The starting design is a 69-residue minibinder aimed at RelE, an addiction module toxin from Prevotella.

Target sequence: MVTFNYTEEFLRQAKRLAKRYRSLADDINDLQYELMKNPEAGVSLGGGKRKIRLGVKSKGGGKRGGLRIITLNVVIETTDTCINLLTIYDKKEIKNVSEEYINQIIRSLK

Starting design: MDFRERRAEARAAGNDFSFLYFDGDSLYLFIFRADGTSYYYVLGDDNTLTVEYFPDNFPDFVERFLERR

Co-folded model of the target and the binder:
């Protein structure tokens, strides 16, 4: 079973980006649906962290997007996974997010 | 994307379901728990994150809310 947890930081960044990319909420909902089928999508950053490329329809069409989502996947028992959506960013604004920034968000998880 | 179809699929599987909606100013995260609890977070104009719990028929409320858009 796959469950999702949206952090406050993710929601704040998603709202900011949604004002620029009007399809963003729909794009994230579509990603969530795909992650339910394939929770290991994206590139592993180690320690359960993953980086997922998000195609944004309003950013130029197709799946060619410059947005990235950082997740923390926590395996519960052997079959259940909780995907924590930690943050979302635009590669046009920042090349990569720092490890310390990610760690601060992780420390806020309860 | 079809909110009704995806929610029905999650409910049939006994899974939680969540759904993001942006109305141009505020970002909503609608949450439907498998235990029947439903609520949403809203991040509005002042960037204050608030939560509101709804009684029965919350999915119907959300569908009507989305249609008024």
């Amino acid at each position: 079973m796959v469950t999702f947890n949206y952090t406050e930081e993710f929601l704040r960044q998603a709202k900011r980006l949604a004002k620029r990319y009007r399809s963003l909420a729909d794009d994230i909902n579509d990603l969530q649906y795909e992650l339910m089928k394939n929770p290991e999508a994206g590139v592993s950053l180690g320690g359960g962290k993953r980086k997922i490329r998000l195609g944004v329809k309003s950013k130029g069409g197709g799946k060619r997007g410059g947005l990235r989502i950082i997740t923390l996947n926590v395996v519960i028992e052997t079959t259940d996974t909780c995907i924590n959506l930690l943050t979302i960013y635009d590669k046009k604004e920042i090349k990569n997010v720092s490890e310390e920034y990610i760690n601060q968000i992780i420390r806020s998880l309860k | 994307m079809d909110f009704r179809e995806r929610r029905a699929e999650a409910r049939a599987a006994g899974n939680d379901f969540s759904f993001l909606y942006f109305d141009g100013d505020s970002l909503y995260l609608f949450i439907f728990r498998a235990d029947g609890t439903s609520y949403y977070y809203v991040l509005g104009d002042d960037n204050t994150l608030t939560v509101e719990y709804f009684p029965d028929n919350f999915p119907d409320f959300v569908e009507r809310f989305l249609e008024r858009r």

The binder lays a four-stranded sheet against the target's helices and N-terminal strand. Binder L20, F22, L27, L29, L43 and L49 form a hydrophobic face, while R6 and E9 reach from its first helix toward target D30 and Y33. All structures and binding effects here are computed, not measured.

The first mutant is N47D. Binder N47, on the fourth strand, hydrogen-bonds to target K15 and, through a backbone contact, to R12. The modeled complex suggests that binding is essentially unchanged. Aspartate forms a salt bridge with K15 but drops the R12 bond, apparently an even trade.

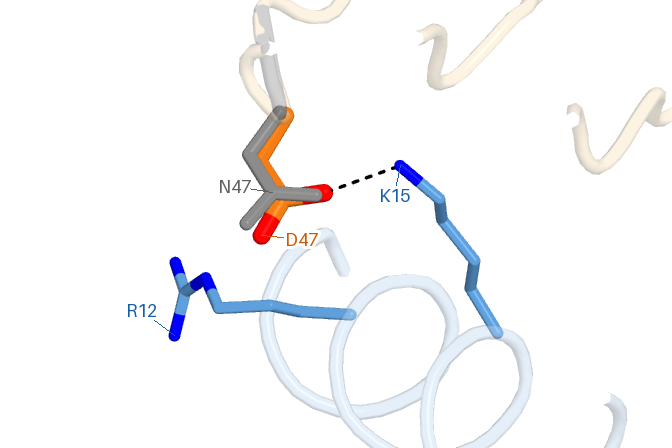
N47D beside target R12 and K15, with the old side chain gray, the new one orange and target residues blue. In every panel, a dashed line is a polar contact in that particular model; some don't hold up in repeat predictions, and the text doesn't count them.

L29W replaces a second-strand leucine that rests against target Y6. It is predicted to improve binding. Tryptophan keeps Y6 and also reaches target N5, so covering more of that strand may help in this setting. This mutant becomes the working design.

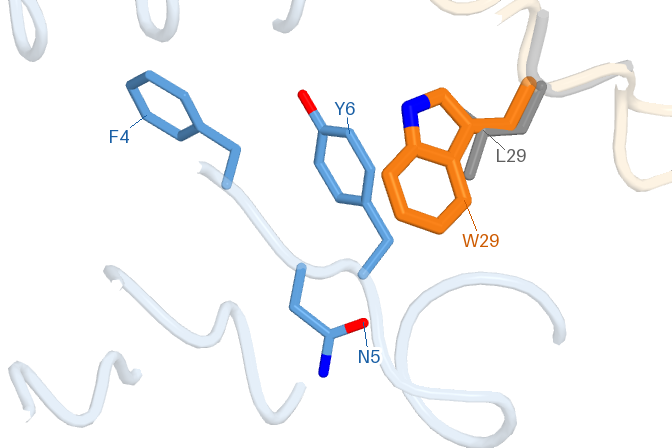
L29W with target F4, N5 and Y6.

N47W puts a large ring in place of the asparagine bonded to target R12 and K15. Against the working design, the predicted outcome is a wash. Tryptophan lies along target R12, K15 and R16, and binder D25 and L43 gain backbone hydrogen bonds with K15. These contacts may merely offset the asparagine's lost bond, and N47 stays.

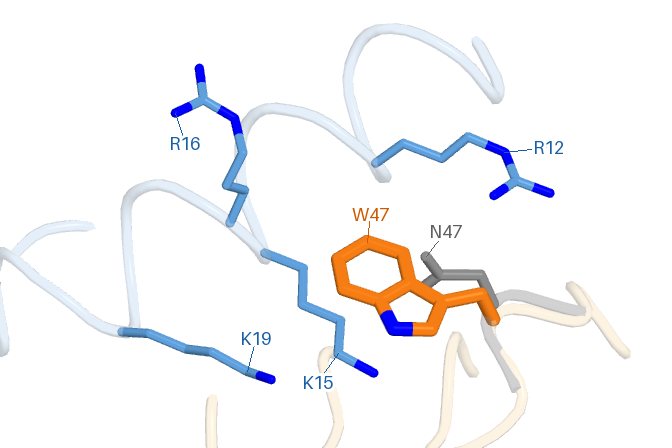
N47W with target R12, K15, R16 and K19.

S18L changes a first-strand serine that hydrogen-bonds to target Q32 through both backbone and side chain. The modeled complex suggests looser binding. Leucine keeps the backbone bond and meets target F4 and Y6, but has no hydroxyl for Q32. The polar partnership seems worth more than the added hydrophobic contact, so serine remains.

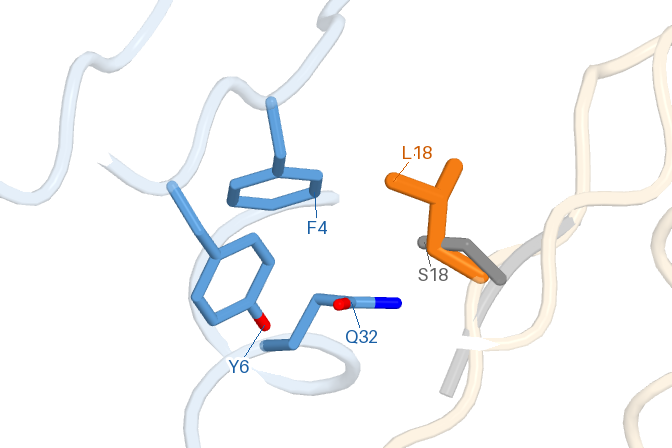
S18L with target F4, Y6 and Q32.

The next mutant combines S18I, F19E and N47D, altering the Q32-bound serine, a phenylalanine that grazes target N29, and the asparagine beside target K15. Together they are expected to impair binding severely. Isoleucine loses the side-chain bond to Q32, glutamate hydrogen-bonds to N29, and binder R6 loses its salt bridge with target D30. N47D was neutral alone, so suspicion falls on the other two. None is kept.

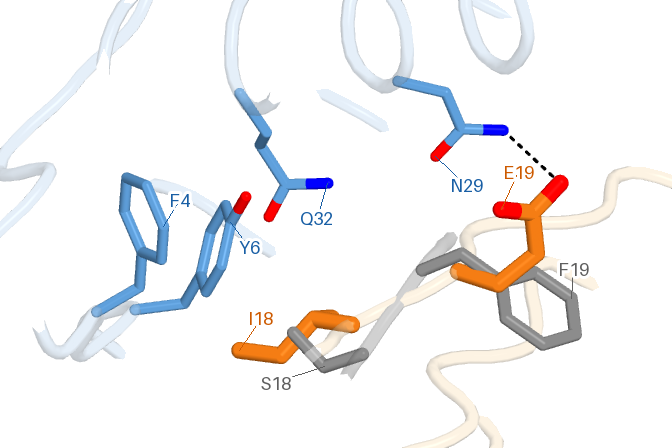
S18I and F19E with target F4, Y6, N29 and Q32.

S18I now appears with F22L and R69Q. Besides the serine's bonds to Q32, this involves binder F22, which covers target A18 and K19, and R69, which has no lasting target contact. The computed outcome is a large loss. Leucine shifts from K19 toward target R22, while binder L20, L27 and W29 lose contact with target Y6, L11 and N5, respectively. The hydrophobic face seems to sit differently, though no single mutation can be blamed. The mutant is dropped.

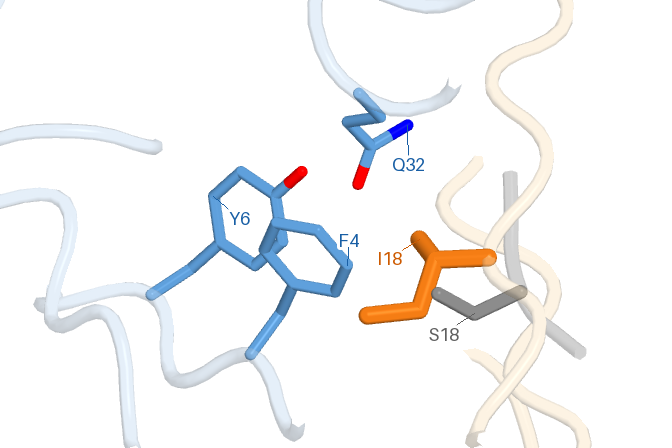
S18I with target F4, Y6 and Q32.

R6I, F19Y and D25Q come together. Binder R6 bonds to the backbone of target N29, pairs with D30 and leans on Y33; F19 brushes target N29, and D25 brushes K15 and K19. The modeled complex suggests weaker binding. Tyrosine settles against N29 and glutamine stays marginal, but isoleucine gives up the arginine's whole network. That is the likeliest cost, though it is not isolated. The working design stands.

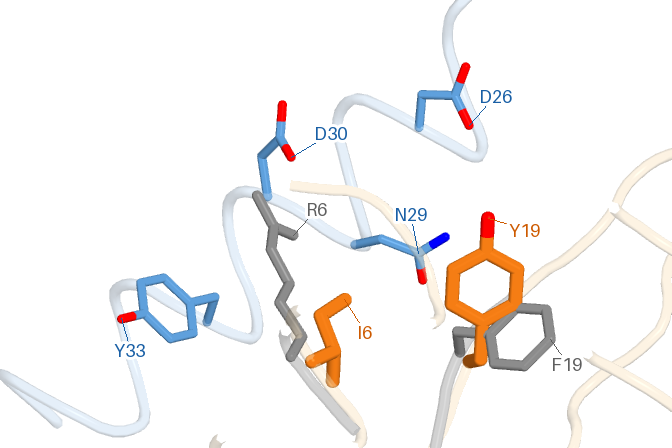
R6I and F19Y with target D26, N29, D30 and Y33.

Next are F3L, R7Y and G44E. Binder F3 and R7, in the first helix, make no persistent target contact, while G44 has a backbone hydrogen bond with target K15. The combination is predicted to improve binding. Glutamate keeps that bond, and L3 and Y7 contribute little or no contact. Elsewhere, binder D45 gains a backbone bond with K15 and a salt bridge with target K19, and binder M1 meets target Y33, although L49 leaves target L11. A more negative binder may suit this basic helix, but credit cannot be divided. All three mutations enter the working design.

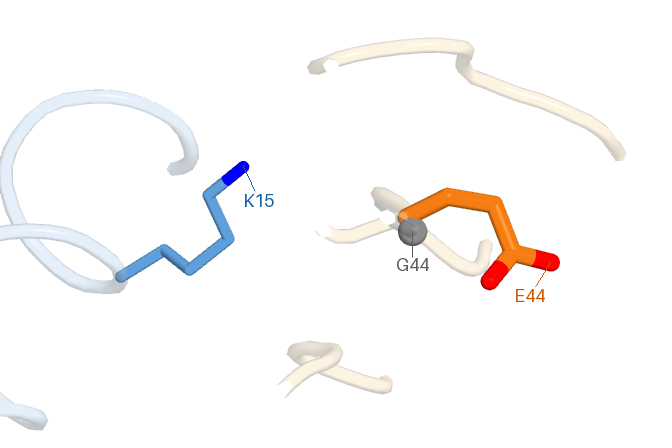
G44E with target K15.

W29L returns leucine to the position where tryptophan spans target N5 and Y6. The predicted outcome is a wash. Leucine holds Y6 and lets N5 go. Tryptophan is retained, but its earlier advantage apparently depends on the surrounding sequence.

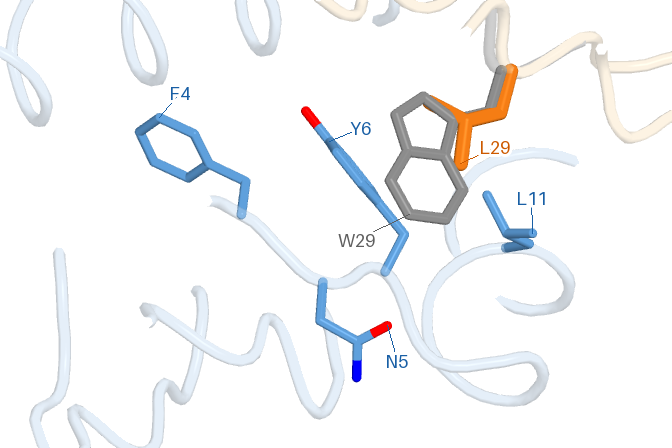
W29L with target F4, N5, Y6 and L11.

F19E is tried alone, replacing the ring that skims target N29. The modeled complex suggests much looser binding. Glutamate contacts N29, but binder R6 loses target D30 and Y33. The same salt bridge vanished in the earlier mutant containing F19E, so the acid may distract R6 or repel D30. Phenylalanine stays.

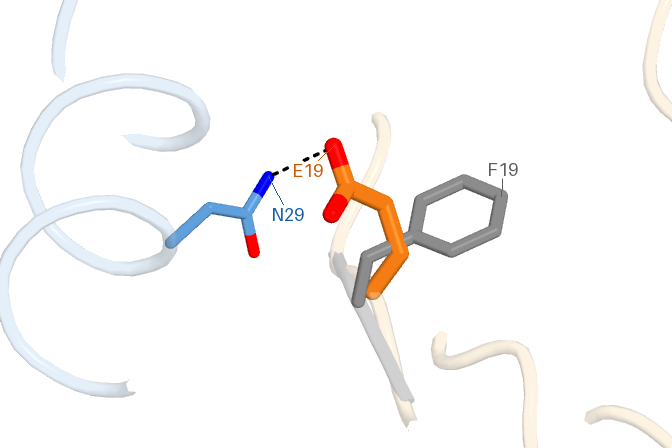
F19E with target N29.

L20D changes a first-strand leucine that nestles against target Y6 and I28 and makes a backbone hydrogen bond with N29. It is expected to impair binding severely. The computation finds no reliable bound arrangement, plausibly because burying a carboxylate among hydrophobic side chains strips away its water without compensation. The mutant is discarded.

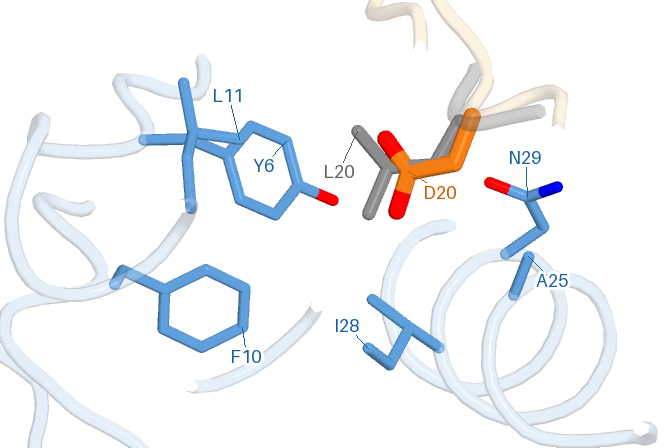
L20D laid onto the earlier design's pose, with target Y6, F10, L11, A25, I28 and N29.

L20R puts a long, positive side chain in place of the same leucine beside target Y6 and I28. The predicted outcome is a large loss, again without a trustworthy placement on the target. This patch seems to reject charge of either sign, and leucine remains.

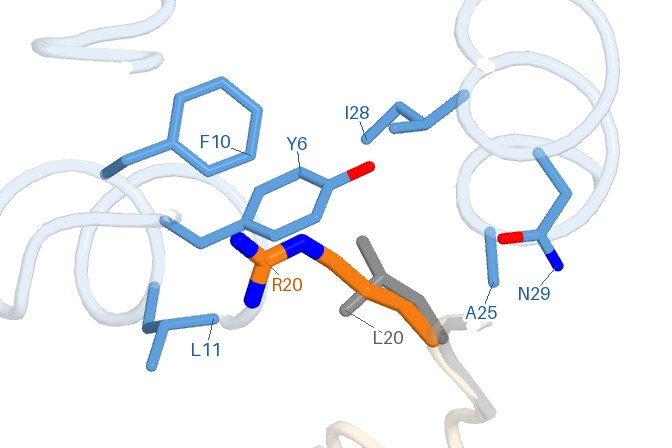
L20R laid onto the earlier design's pose, with target Y6, F10, L11, A25, I28 and N29.

Y21D, G24S and N47M follow. Binder Y21 grazes target A25, G24 grazes K19 and R22, and N47 now rests on R12 while hydrogen-bonding to K15. The modeled complex suggests looser binding. Methionine keeps only R12, and binder F22, L27 and E44 lose contact with target K19, A14 and K15, respectively, although binder D25 and D45 gain interactions with K15. Position 47 has tolerated other changes, so the cost may lie in the strand or loop mutation. None is carried forward.

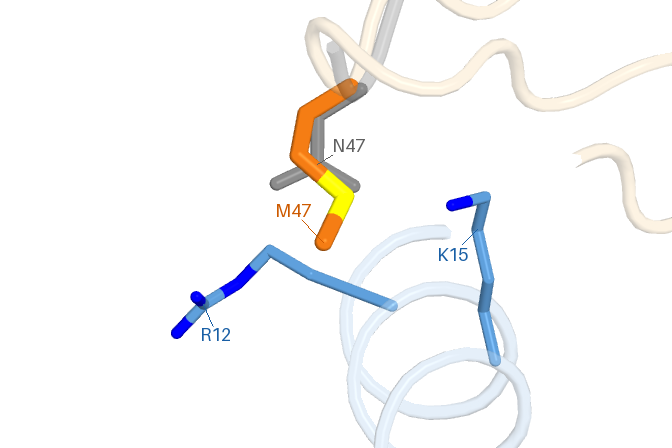
N47M with target R12 and K15.

In the mutant with L3Y, D16E and D45H, the outgoing L3 brushes target N29, D16 has no stable contact, and D45 engages target K15 and K19. The set is predicted to make little or no difference to binding. Histidine keeps the K15 backbone bond but loses the K19 salt bridge, while tyrosine hydrogen-bonds to target D26. These changes may cancel, or the bridge may matter little. The working design is unchanged.

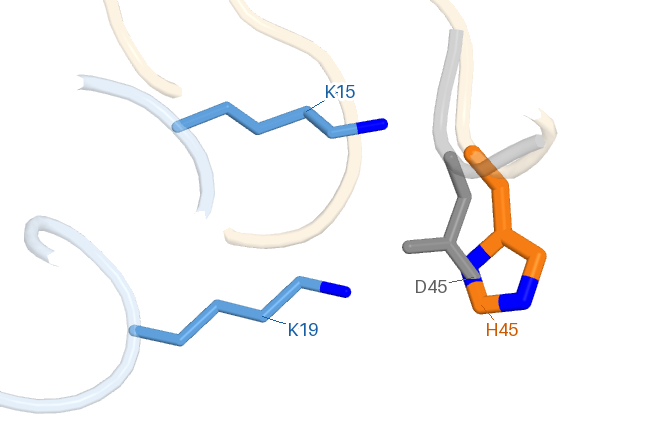
D45H with target K15 and K19.

D16S, L20F and F22L alter the unengaged aspartate, the leucine against target Y6 and I28, and the ring across target K15, A18 and K19. The computed outcome is a loss. F20 adds target L11 and A25, while L22 shifts toward target R22. Binder L27 loses target L11 and W29 loses N5, just as in the other F22L mutant. That hints that the ring at 22 helps seat the sheet, although the bulkier F20 could also interfere. The mutations are set aside.

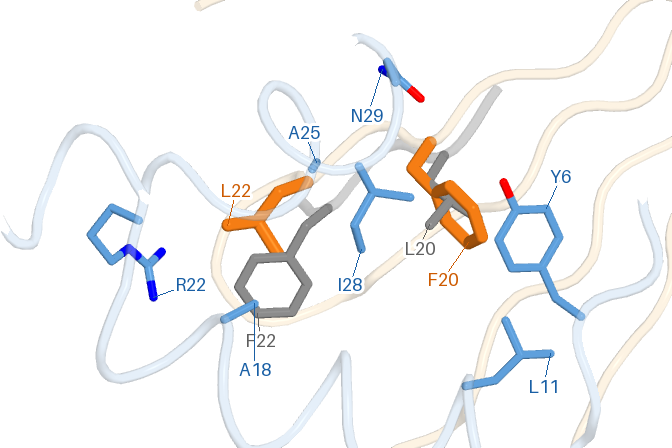
L20F and F22L with target Y6, L11, A18, R22, A25, I28 and N29.

W29I puts a branched aliphatic residue where tryptophan touches target N5 and Y6. The modeled complex suggests no real change in binding. Isoleucine keeps Y6 and trades N5 for target L11, while binder S18 gains a hydrogen bond to Y6. Several hydrophobic shapes seem to serve here, and tryptophan stays.

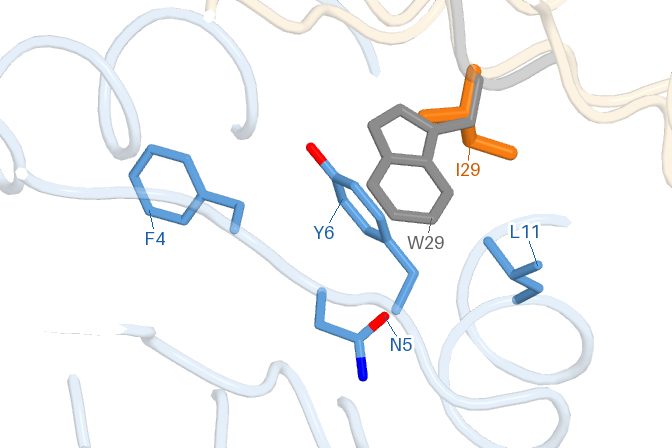
W29I with target F4, N5, Y6 and L11.

The best design overall carries F3L, R7Y, L29W and G44E. It is predicted to bind better than the starting design, with a confidently modeled interface.

Final design: MDLRERYAEARAAGNDFSFLYFDGDSLYWFIFRADGTSYYYVLEDDNTLTVEYFPDNFPDFVERFLERR

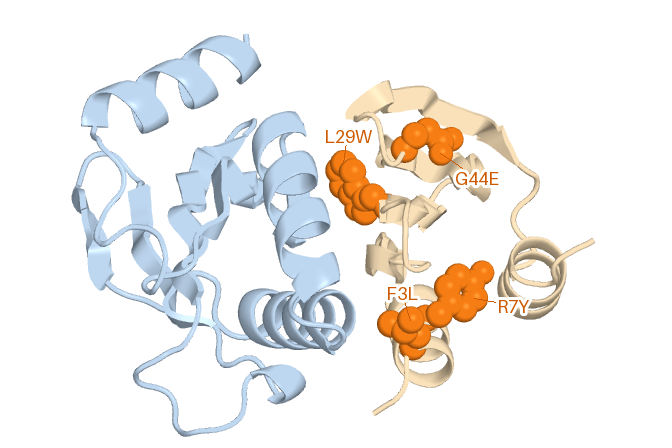
The final complex, with the target pale blue, the binder pale orange and side chains that differ from the start as orange spheres.

For this target, the predictions favor a hydrophobic sheet face bordered by specific polar contacts. Binder position 20 calls for leucine against target Y6 and I28, and position 29 for a hydrophobic residue beside Y6, not necessarily tryptophan. Phenylalanine looks preferable at 22, though it was changed only alongside other mutations. Binder L27 and L43 cover target L11 and K15 but were never varied.

At the border, the models favor serine at 18 for target Q32 and arginine at 6 for target N29, D30 and Y33. Acidic residues at 44 and 45 are compatible with target K15 and K19 without being shown to be essential, and position 47 is permissive. The changes to avoid, by these predictions, are a charge at 20, glutamate at 19 and a bulky aliphatic residue at 18.